# Side-chain replacements in a minibinder against a YruB-family glutaredoxin-like protein

The target was a glutaredoxin-like protein of the YruB family.

Target sequence: MTESSVQNQASEISTVKVYSTPVCPYCQMAKDFLKKNNIAYQEIDVSKNEQSFQEMVQRSGQMGVPVLDVKGTIVVGFNRRAIAQLLDIQLDL

Starting binder sequence: SVEAGDIEKDKDGNLLYYELDRKNKVFRLVLKDTDGNSYMLHFKKGKSVYVKEDKDGNGMAIPPSKKLRRIFAKLDKKYAKERKEFLQ

This is the structural model for those sequences.
Amino acid sequence: MTESSVQNQASEISTVKVYSTPVCPYCQMAKDFLKKNNIAYQEIDVSKNEQSFQEMVQRSGQMGVPVLDVKGTIVVGFNRRAIAQLLDIQLDL
Amino acid sequence: SVEAGDIEKDKDGNLLYYELDRKNKVFRLVLKDTDGNSYMLHFKKGKSVYVKEDKDGNGMAIPPSKKLRRIFAKLDKKYAKERKEFLQ
């Protein structure tokens, strides 16, 4: 019950997944955006695991990356505004 | 910074060109449609990927359609010298 437990709870309650491939500029942009805003996430490289790729396709209805699962909501592509809204992140332009 | 090559227009009104992103060492072939969506073939570190970006900057890597493959095959041939010179 301390101020420092937020990052540990983020690991325990990590609710952001990023389906990605290594050669994907928008995947890197999505990860960088999450890191900049101190959001813990699980990276799922769909190029290494056919089951993960099929899971992404089933959940998103399409084959492109990134696909983010943000607290159970699927966001297709790097949509900064949608991701920020779901995570209550203030966008600075 | 990003530098663009000369912009050409095809019969459908699409804009066709290449871009050099020197900071990230990326060469891109670009098709920008009349609605402002960009389709790109992105080259970095000996690998390439097709990407789509809408007019608001939201983007993703995509599997290309047959038509998109044919267009970018022509663009790649046209700008192969520029790509090779930029990437090595």

Every structure and binding outcome described here was computationally predicted rather than measured.

## Mutant 1

Three binder replacements were combined: valine 49 to isoleucine, glutamate 53 to valine and alanine 61 to leucine. Computed binding went down sharply. In the starting design, Val49 rested against target Val23, Glu53 hydrogen-bonded to target Tyr26, and Ala61 touched target Cys24 while making a backbone hydrogen bond with target Val65. The mutant could not be placed reliably on the target, and no single replacement could be blamed.

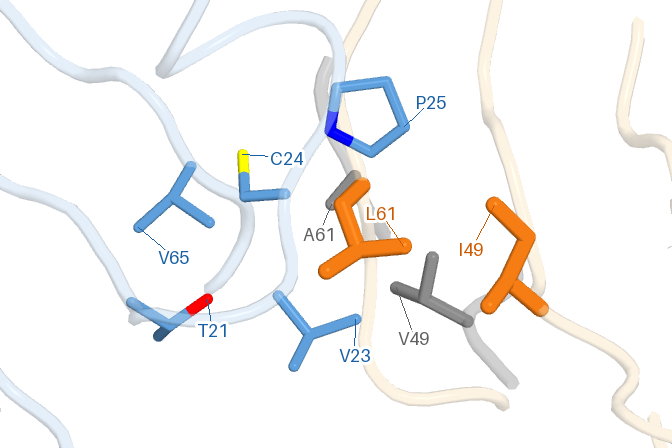
Binder alanine 61 to leucine and valine 49 to isoleucine, with old side chains gray, new ones orange, and target Thr21, Val23, Cys24, Pro25 and Val65 blue. Dashes in these pictures mark polar contacts in a single prediction; the discussion ignores those that don't recur across predictions.

## Mutant 2

Changing binder glycine 59 to isoleucine gave a far poorer predicted binder. Gly59, in strand 7, had formed a backbone hydrogen bond with target Phe78, and no dependable complex emerged after the replacement. A branched side chain may have obstructed the close approach of the backbones.

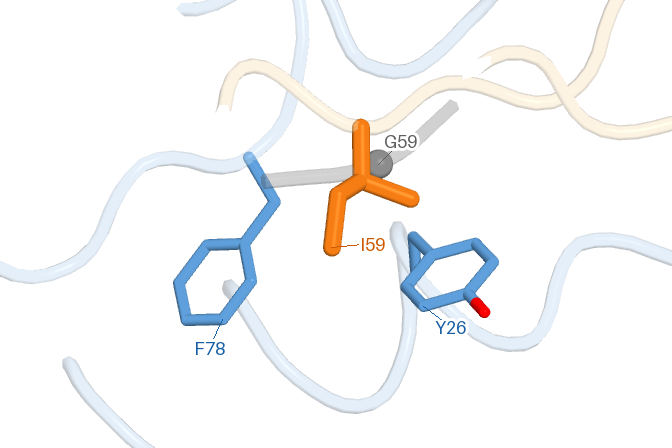
Binder glycine 59 to isoleucine, with target Tyr26 and Phe78.

## Mutant 3

Binder glycine 59 to alanine also underperformed badly in silico. The modelled binding mode became uncertain, and with it the backbone bond to target Phe78. Alanine adds only a methyl group, which suggested that the site either had no spare room or needed a backbone conformation that glycine adopts most easily.

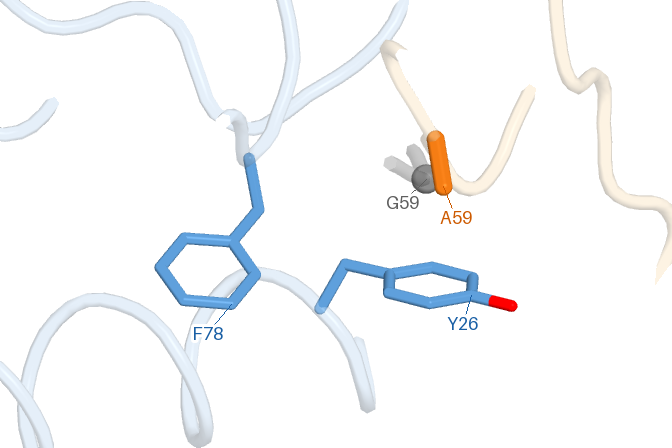
Binder glycine 59 to alanine, with target Tyr26 and Phe78.

## Mutant 4

The replacement of binder methionine 60 to tryptophan was predicted to impair binding severely. From strand 7, Met60 had lain across target Gly64, Val76 and Gly77, whereas the mutant had no trustworthy placement. A flexible methionine can mould itself to a surface in ways that a large, rigid indole perhaps could not.

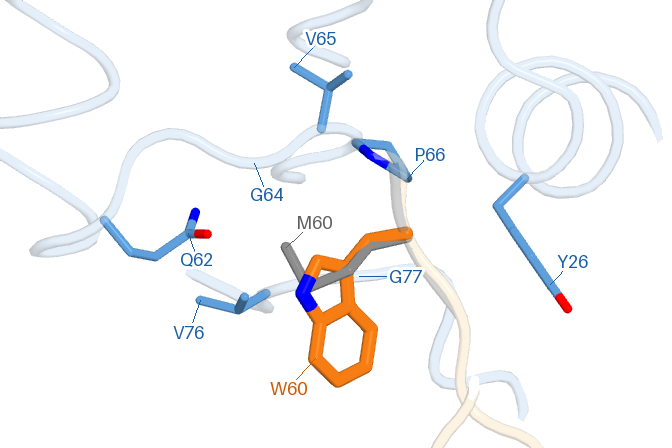
Binder methionine 60 to tryptophan, among target residues including Gly64, Val76 and Gly77.

## Mutant 5

Binder isoleucine 62 to valine left computed binding essentially unchanged. This loop residue went from grazing target Gly64 to sitting against it, while binder Pro63 lost its contact with target Met63. The gain and loss may have cancelled, and the starting sequence remained the working design.

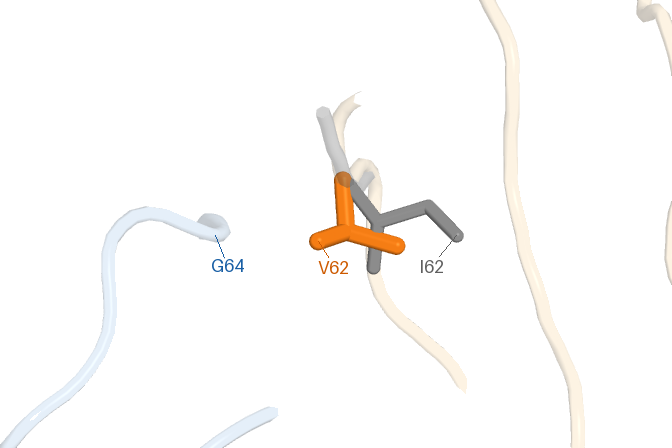
Binder isoleucine 62 to valine, beside target Gly64.

## Mutant 6

With binder glycine 59 changed to phenylalanine, computed binding fell steeply. No credible complex remained to show the backbone bond with target Phe78. Small, branched and aromatic side chains had now all fared alike, pointing to a need for glycine itself.

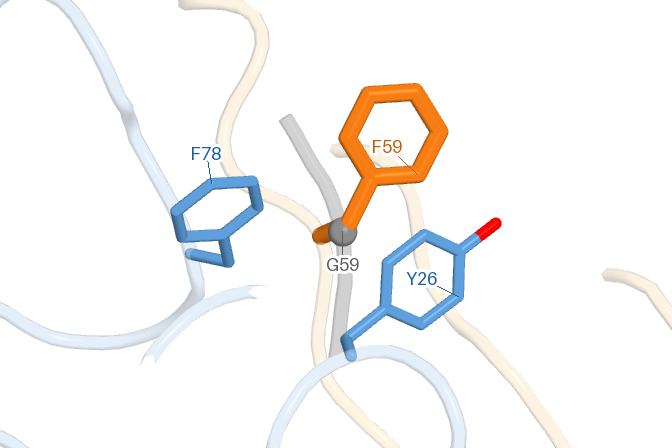
Binder glycine 59 to phenylalanine, with target Tyr26 and Phe78.

## Mutant 7

Binder histidine 42 to tryptophan performed on a par with the working design in silico. Either ring, projecting from strand 5, lay against target Pro25. The larger one was accommodated but found no new partner, and the replacement was not kept.

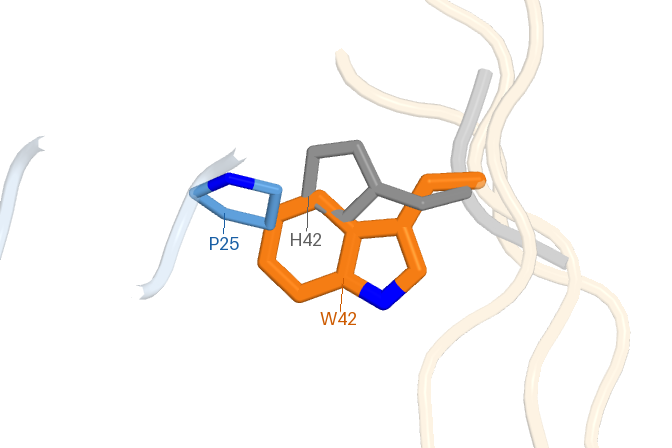
Binder histidine 42 to tryptophan, beside target Pro25.

## Mutant 8

Asparagine 58 to histidine, methionine 60 to leucine and alanine 61 to valine, all in binder strand 7, together made a much poorer predicted binder. Asn58 had touched target Asn79, Met60 the target patch around Val76, and Ala61 target Cys24 and Val65. Branched side chains may have crowded this closely fitted strand, but the mutant's position was too uncertain to tell.

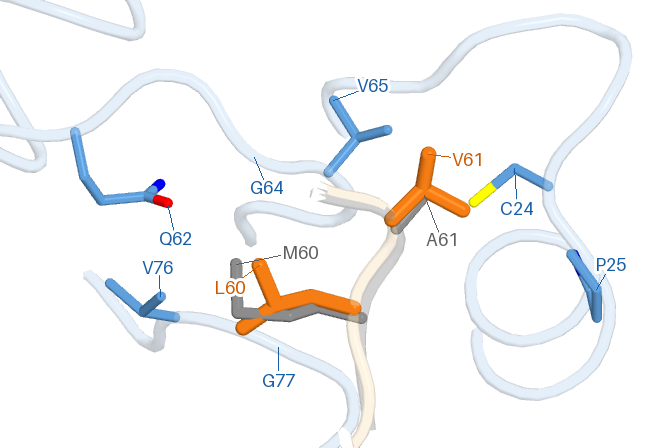
Binder methionine 60 to leucine and alanine 61 to valine, among target residues including Cys24, Gly64, Val65 and Val76.

## Mutant 9

This mutant combined binder histidine 42 to tyrosine, valine 51 to glutamate and glutamate 53 to methionine, and it underperformed heavily in silico. The original residues had together covered target Pro25 and Tyr26, and no reliable arrangement was found without them. Placing a charge at position 51 against those rings was a plausible cost, although its effect was not isolated.

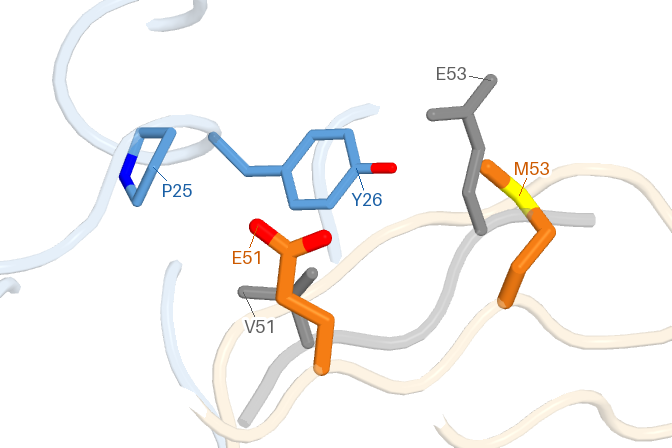
Binder valine 51 to glutamate and glutamate 53 to methionine, with target Pro25 and Tyr26.

## Mutant 10

Binder lysine 52 to phenylalanine, asparagine 58 to aspartate and methionine 60 to arginine were jointly predicted to impair binding greatly. Lys52 had only brushed target Tyr26, while Asn58 met target Asn79 and Met60 covered an uncharged patch. The mutant yielded no convincing complex. Arginine may have suited that patch poorly, though the other replacements could also have contributed.

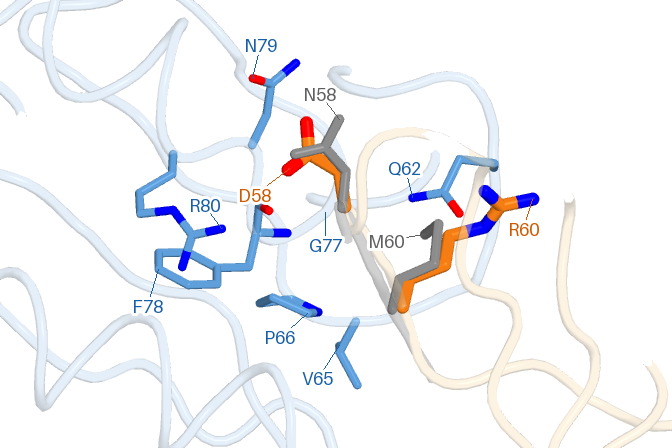
Binder methionine 60 to arginine and asparagine 58 to aspartate, among target residues including Val65, Gly77 and Asn79.

## Mutant 11

Binder asparagine 58 to alanine made no appreciable difference to computed binding. Alanine still leaned on target Asn79, so the amide group appeared dispensable. The working design retained Asn58.

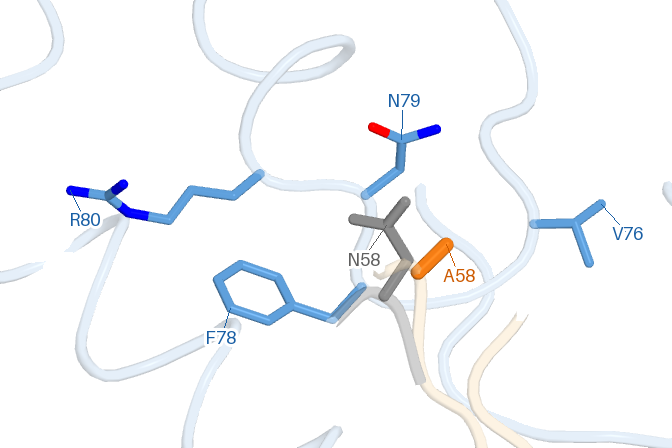
Binder asparagine 58 to alanine, with target Val76, Phe78, Asn79 and Arg80.

## Mutant 12

Changing binder valine 26 to alanine gave a better predicted binder. Neither residue at this strand 4 position made lasting contact with the target, so the contacts did not explain the gain. The mutant became the working design.

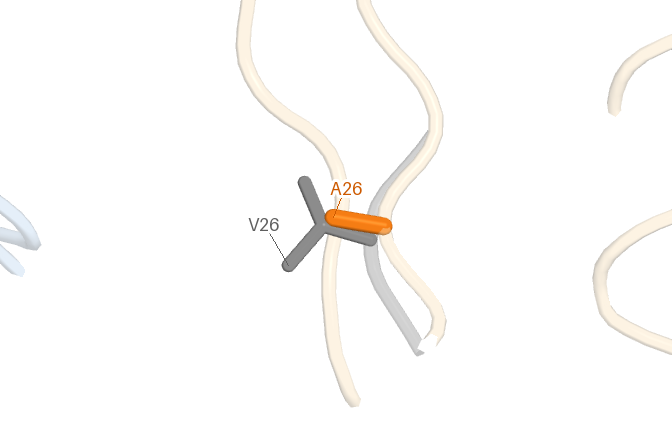
Binder valine 26 to alanine, with no target residue near enough to be shown.

## Mutant 13

Binder valine 51 to leucine outperformed the new working design in silico. Both side chains reached from strand 6 to target Pro25 and Tyr26. Leucine is longer by a carbon and probably fitted the nonpolar faces of those rings more snugly. Leu51 was carried forward alongside Ala26.

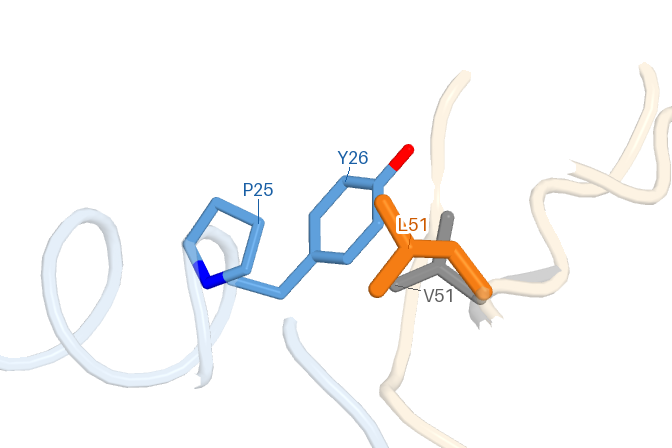
Binder valine 51 to leucine, with target Pro25 and Tyr26.

## Mutant 14

Binder valine 49 to tyrosine sent computed binding far down. In the working design, Val49 of strand 6 now only skimmed target Val23 and Pro25. Tyrosine made fuller contact with Val23, but binder His42 came away from Pro25. The bulky ring seemed to gain its contact at a neighbour's expense.

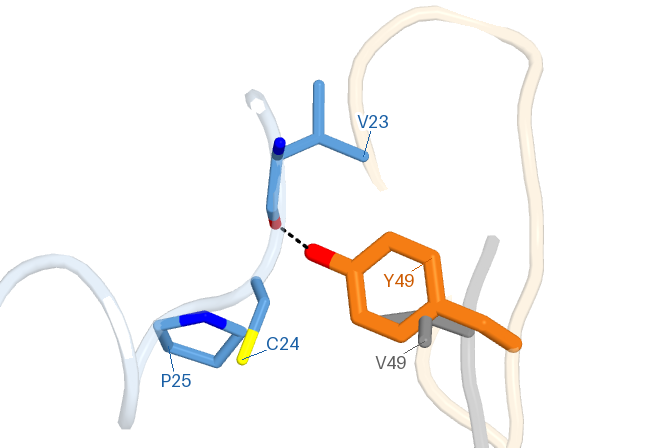
Binder valine 49 to tyrosine, with target Val23, Cys24 and Pro25.

## Mutant 15

Three binder replacements, valine 49 to isoleucine, glycine 59 to proline and alanine 61 to valine, produced a far poorer predicted binder. The backbone bonds from Gly59 to target Phe78 and from Ala61 to target Val65 gave way to an uncertain binding mode. Proline restricts the backbone and lacks an amide hydrogen, and losing Gly59 alone had already been very costly, so it was the likeliest cause, though not separately tested.

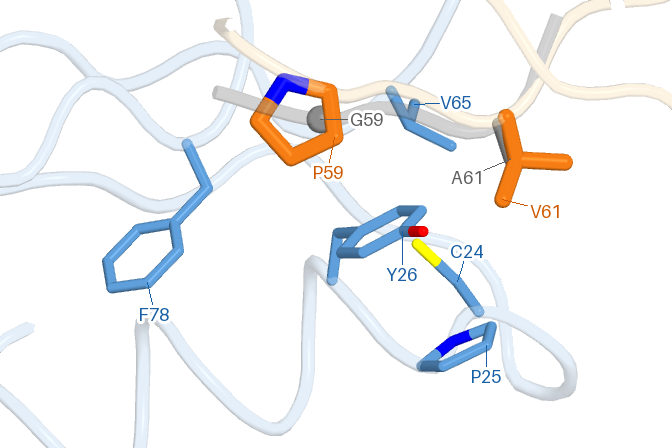
Binder alanine 61 to valine and glycine 59 to proline, with target Cys24, Pro25, Tyr26, Val65 and Phe78.

## Mutant 16

Binder histidine 42 to tryptophan, lysine 47 to histidine and aspartate 76 to asparagine were together predicted to improve binding. Trp42 kept the contact with target Pro25 and extended to target Val23, which His47 in strand 6 touched as lysine had. Position 76, in the binder's helix, made no persistent target contact before or after, and binder Ala61 lost its contact with target Cys24.

Broader coverage of the nonpolar patch may have helped, but Trp42 alone had been neutral in the starting design, so no single replacement could be credited. All three entered the working design.

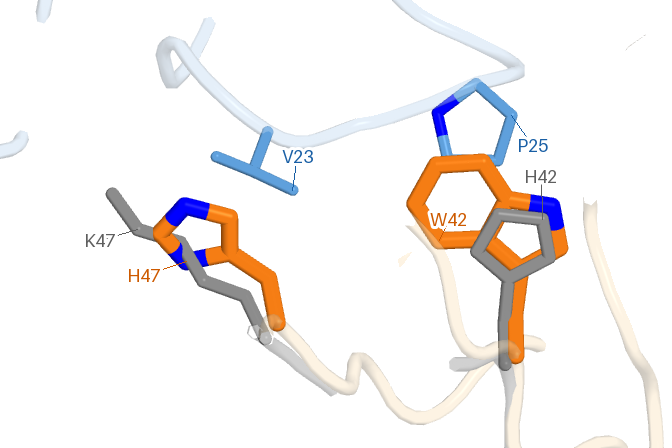
Binder histidine 42 to tryptophan and lysine 47 to histidine, with target Val23 and Pro25.

## Mutant 17

When binder tryptophan 42 was changed to glutamate, computed binding went down. The indole had covered target Val23 and Pro25, whereas glutamate scarcely reached Pro25. Binder Val49 also lost Val23, although binder Ala61 regained target Cys24. A smaller, charged side chain was apparently a poor substitute for a ring on this hydrophobic surface.

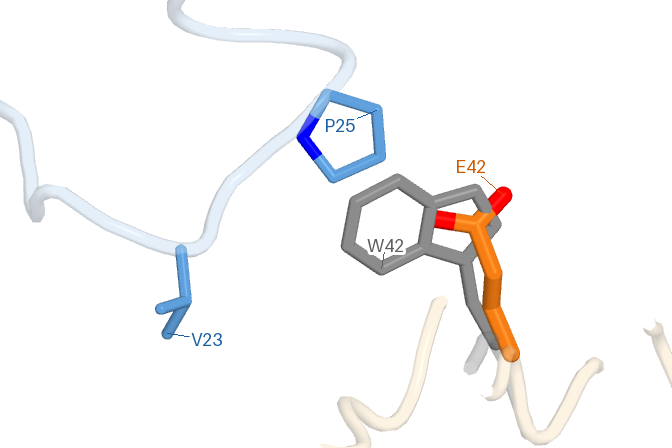
Binder tryptophan 42 to glutamate, with target Val23 and Pro25.

## Mutant 18

Binder glutamate 53 to methionine underperformed in silico. Methionine at this strand 6 position still lay against target Tyr26, but the hydrogen bond was gone. Elsewhere, binder Trp42 lost target Val23 and binder Pro63 lost target Met63, while binder Ile62 gained target Gly64. The result suggested that Tyr26 was better served by a polar partner here, although the other shifts may have mattered too.

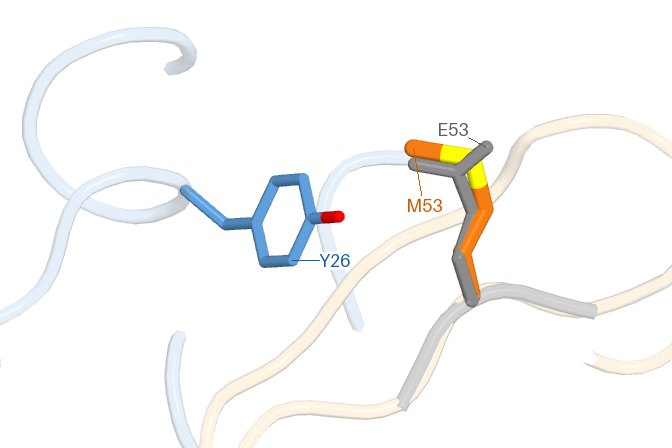
Binder glutamate 53 to methionine, beside target Tyr26.

## Mutant 19

Binder leucine 51 to methionine was predicted to impair binding. The partners remained target Pro25 and Tyr26, so the contacts alone did not explain the drop. Leucine's branched shape may have fitted better, with less flexibility to give up, and it was retained.

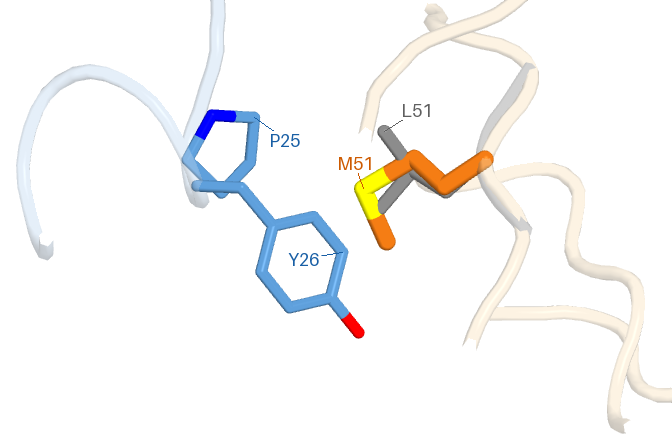
Binder leucine 51 to methionine, with target Pro25 and Tyr26.

## The final design and what the predictions favored

The best design was mutant 16, a far better predicted binder than the start, with a confidently modelled interface. It carried valine 26 to alanine, histidine 42 to tryptophan, lysine 47 to histidine, valine 51 to leucine and aspartate 76 to asparagine.

Final binder sequence: SVEAGDIEKDKDGNLLYYELDRKNKAFRLVLKDTDGNSYMLWFKKGHSVYLKEDKDGNGMAIPPSKKLRRIFAKLNKKYAKERKEFLQ

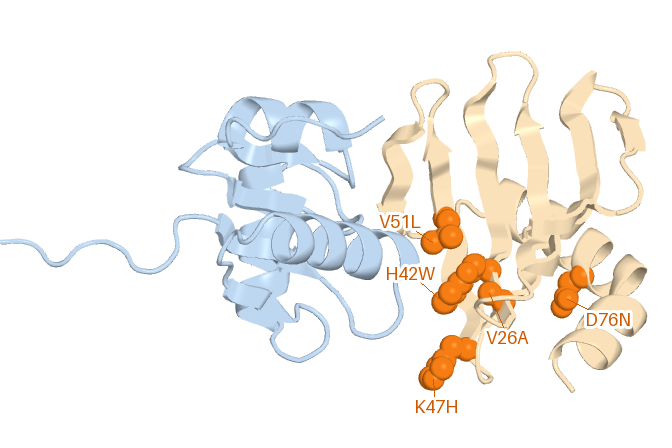
The whole final complex, with the target pale blue, the binder pale orange and side chains that differ from the start as orange spheres.

The predictions favored a binder strand lying close against the target, with backbone hydrogen bonds from Gly59 to target Phe78 and from Ala61 to target Val65. Between them, flexible Met60 covered target Gly64 and Val76. Every replacement of Gly59 fared very badly, as did tryptophan at 60. Larger residues at 61 appeared only in combinations, all unfavorable. The flanks were more tolerant, accepting alanine at binder position 58 and valine at 62.

Over target Val23, Pro25 and Tyr26, the predictions favored a largely nonpolar cover with a polar edge. On the binder, that meant a ring at 42 (best as tryptophan alongside His47 and Asn76), a compact valine at 49, leucine at 51 and a hydrogen-bonding glutamate at 53. They argued against glutamate at 42, a bulky tyrosine at 49, and methionine at either 51 or 53.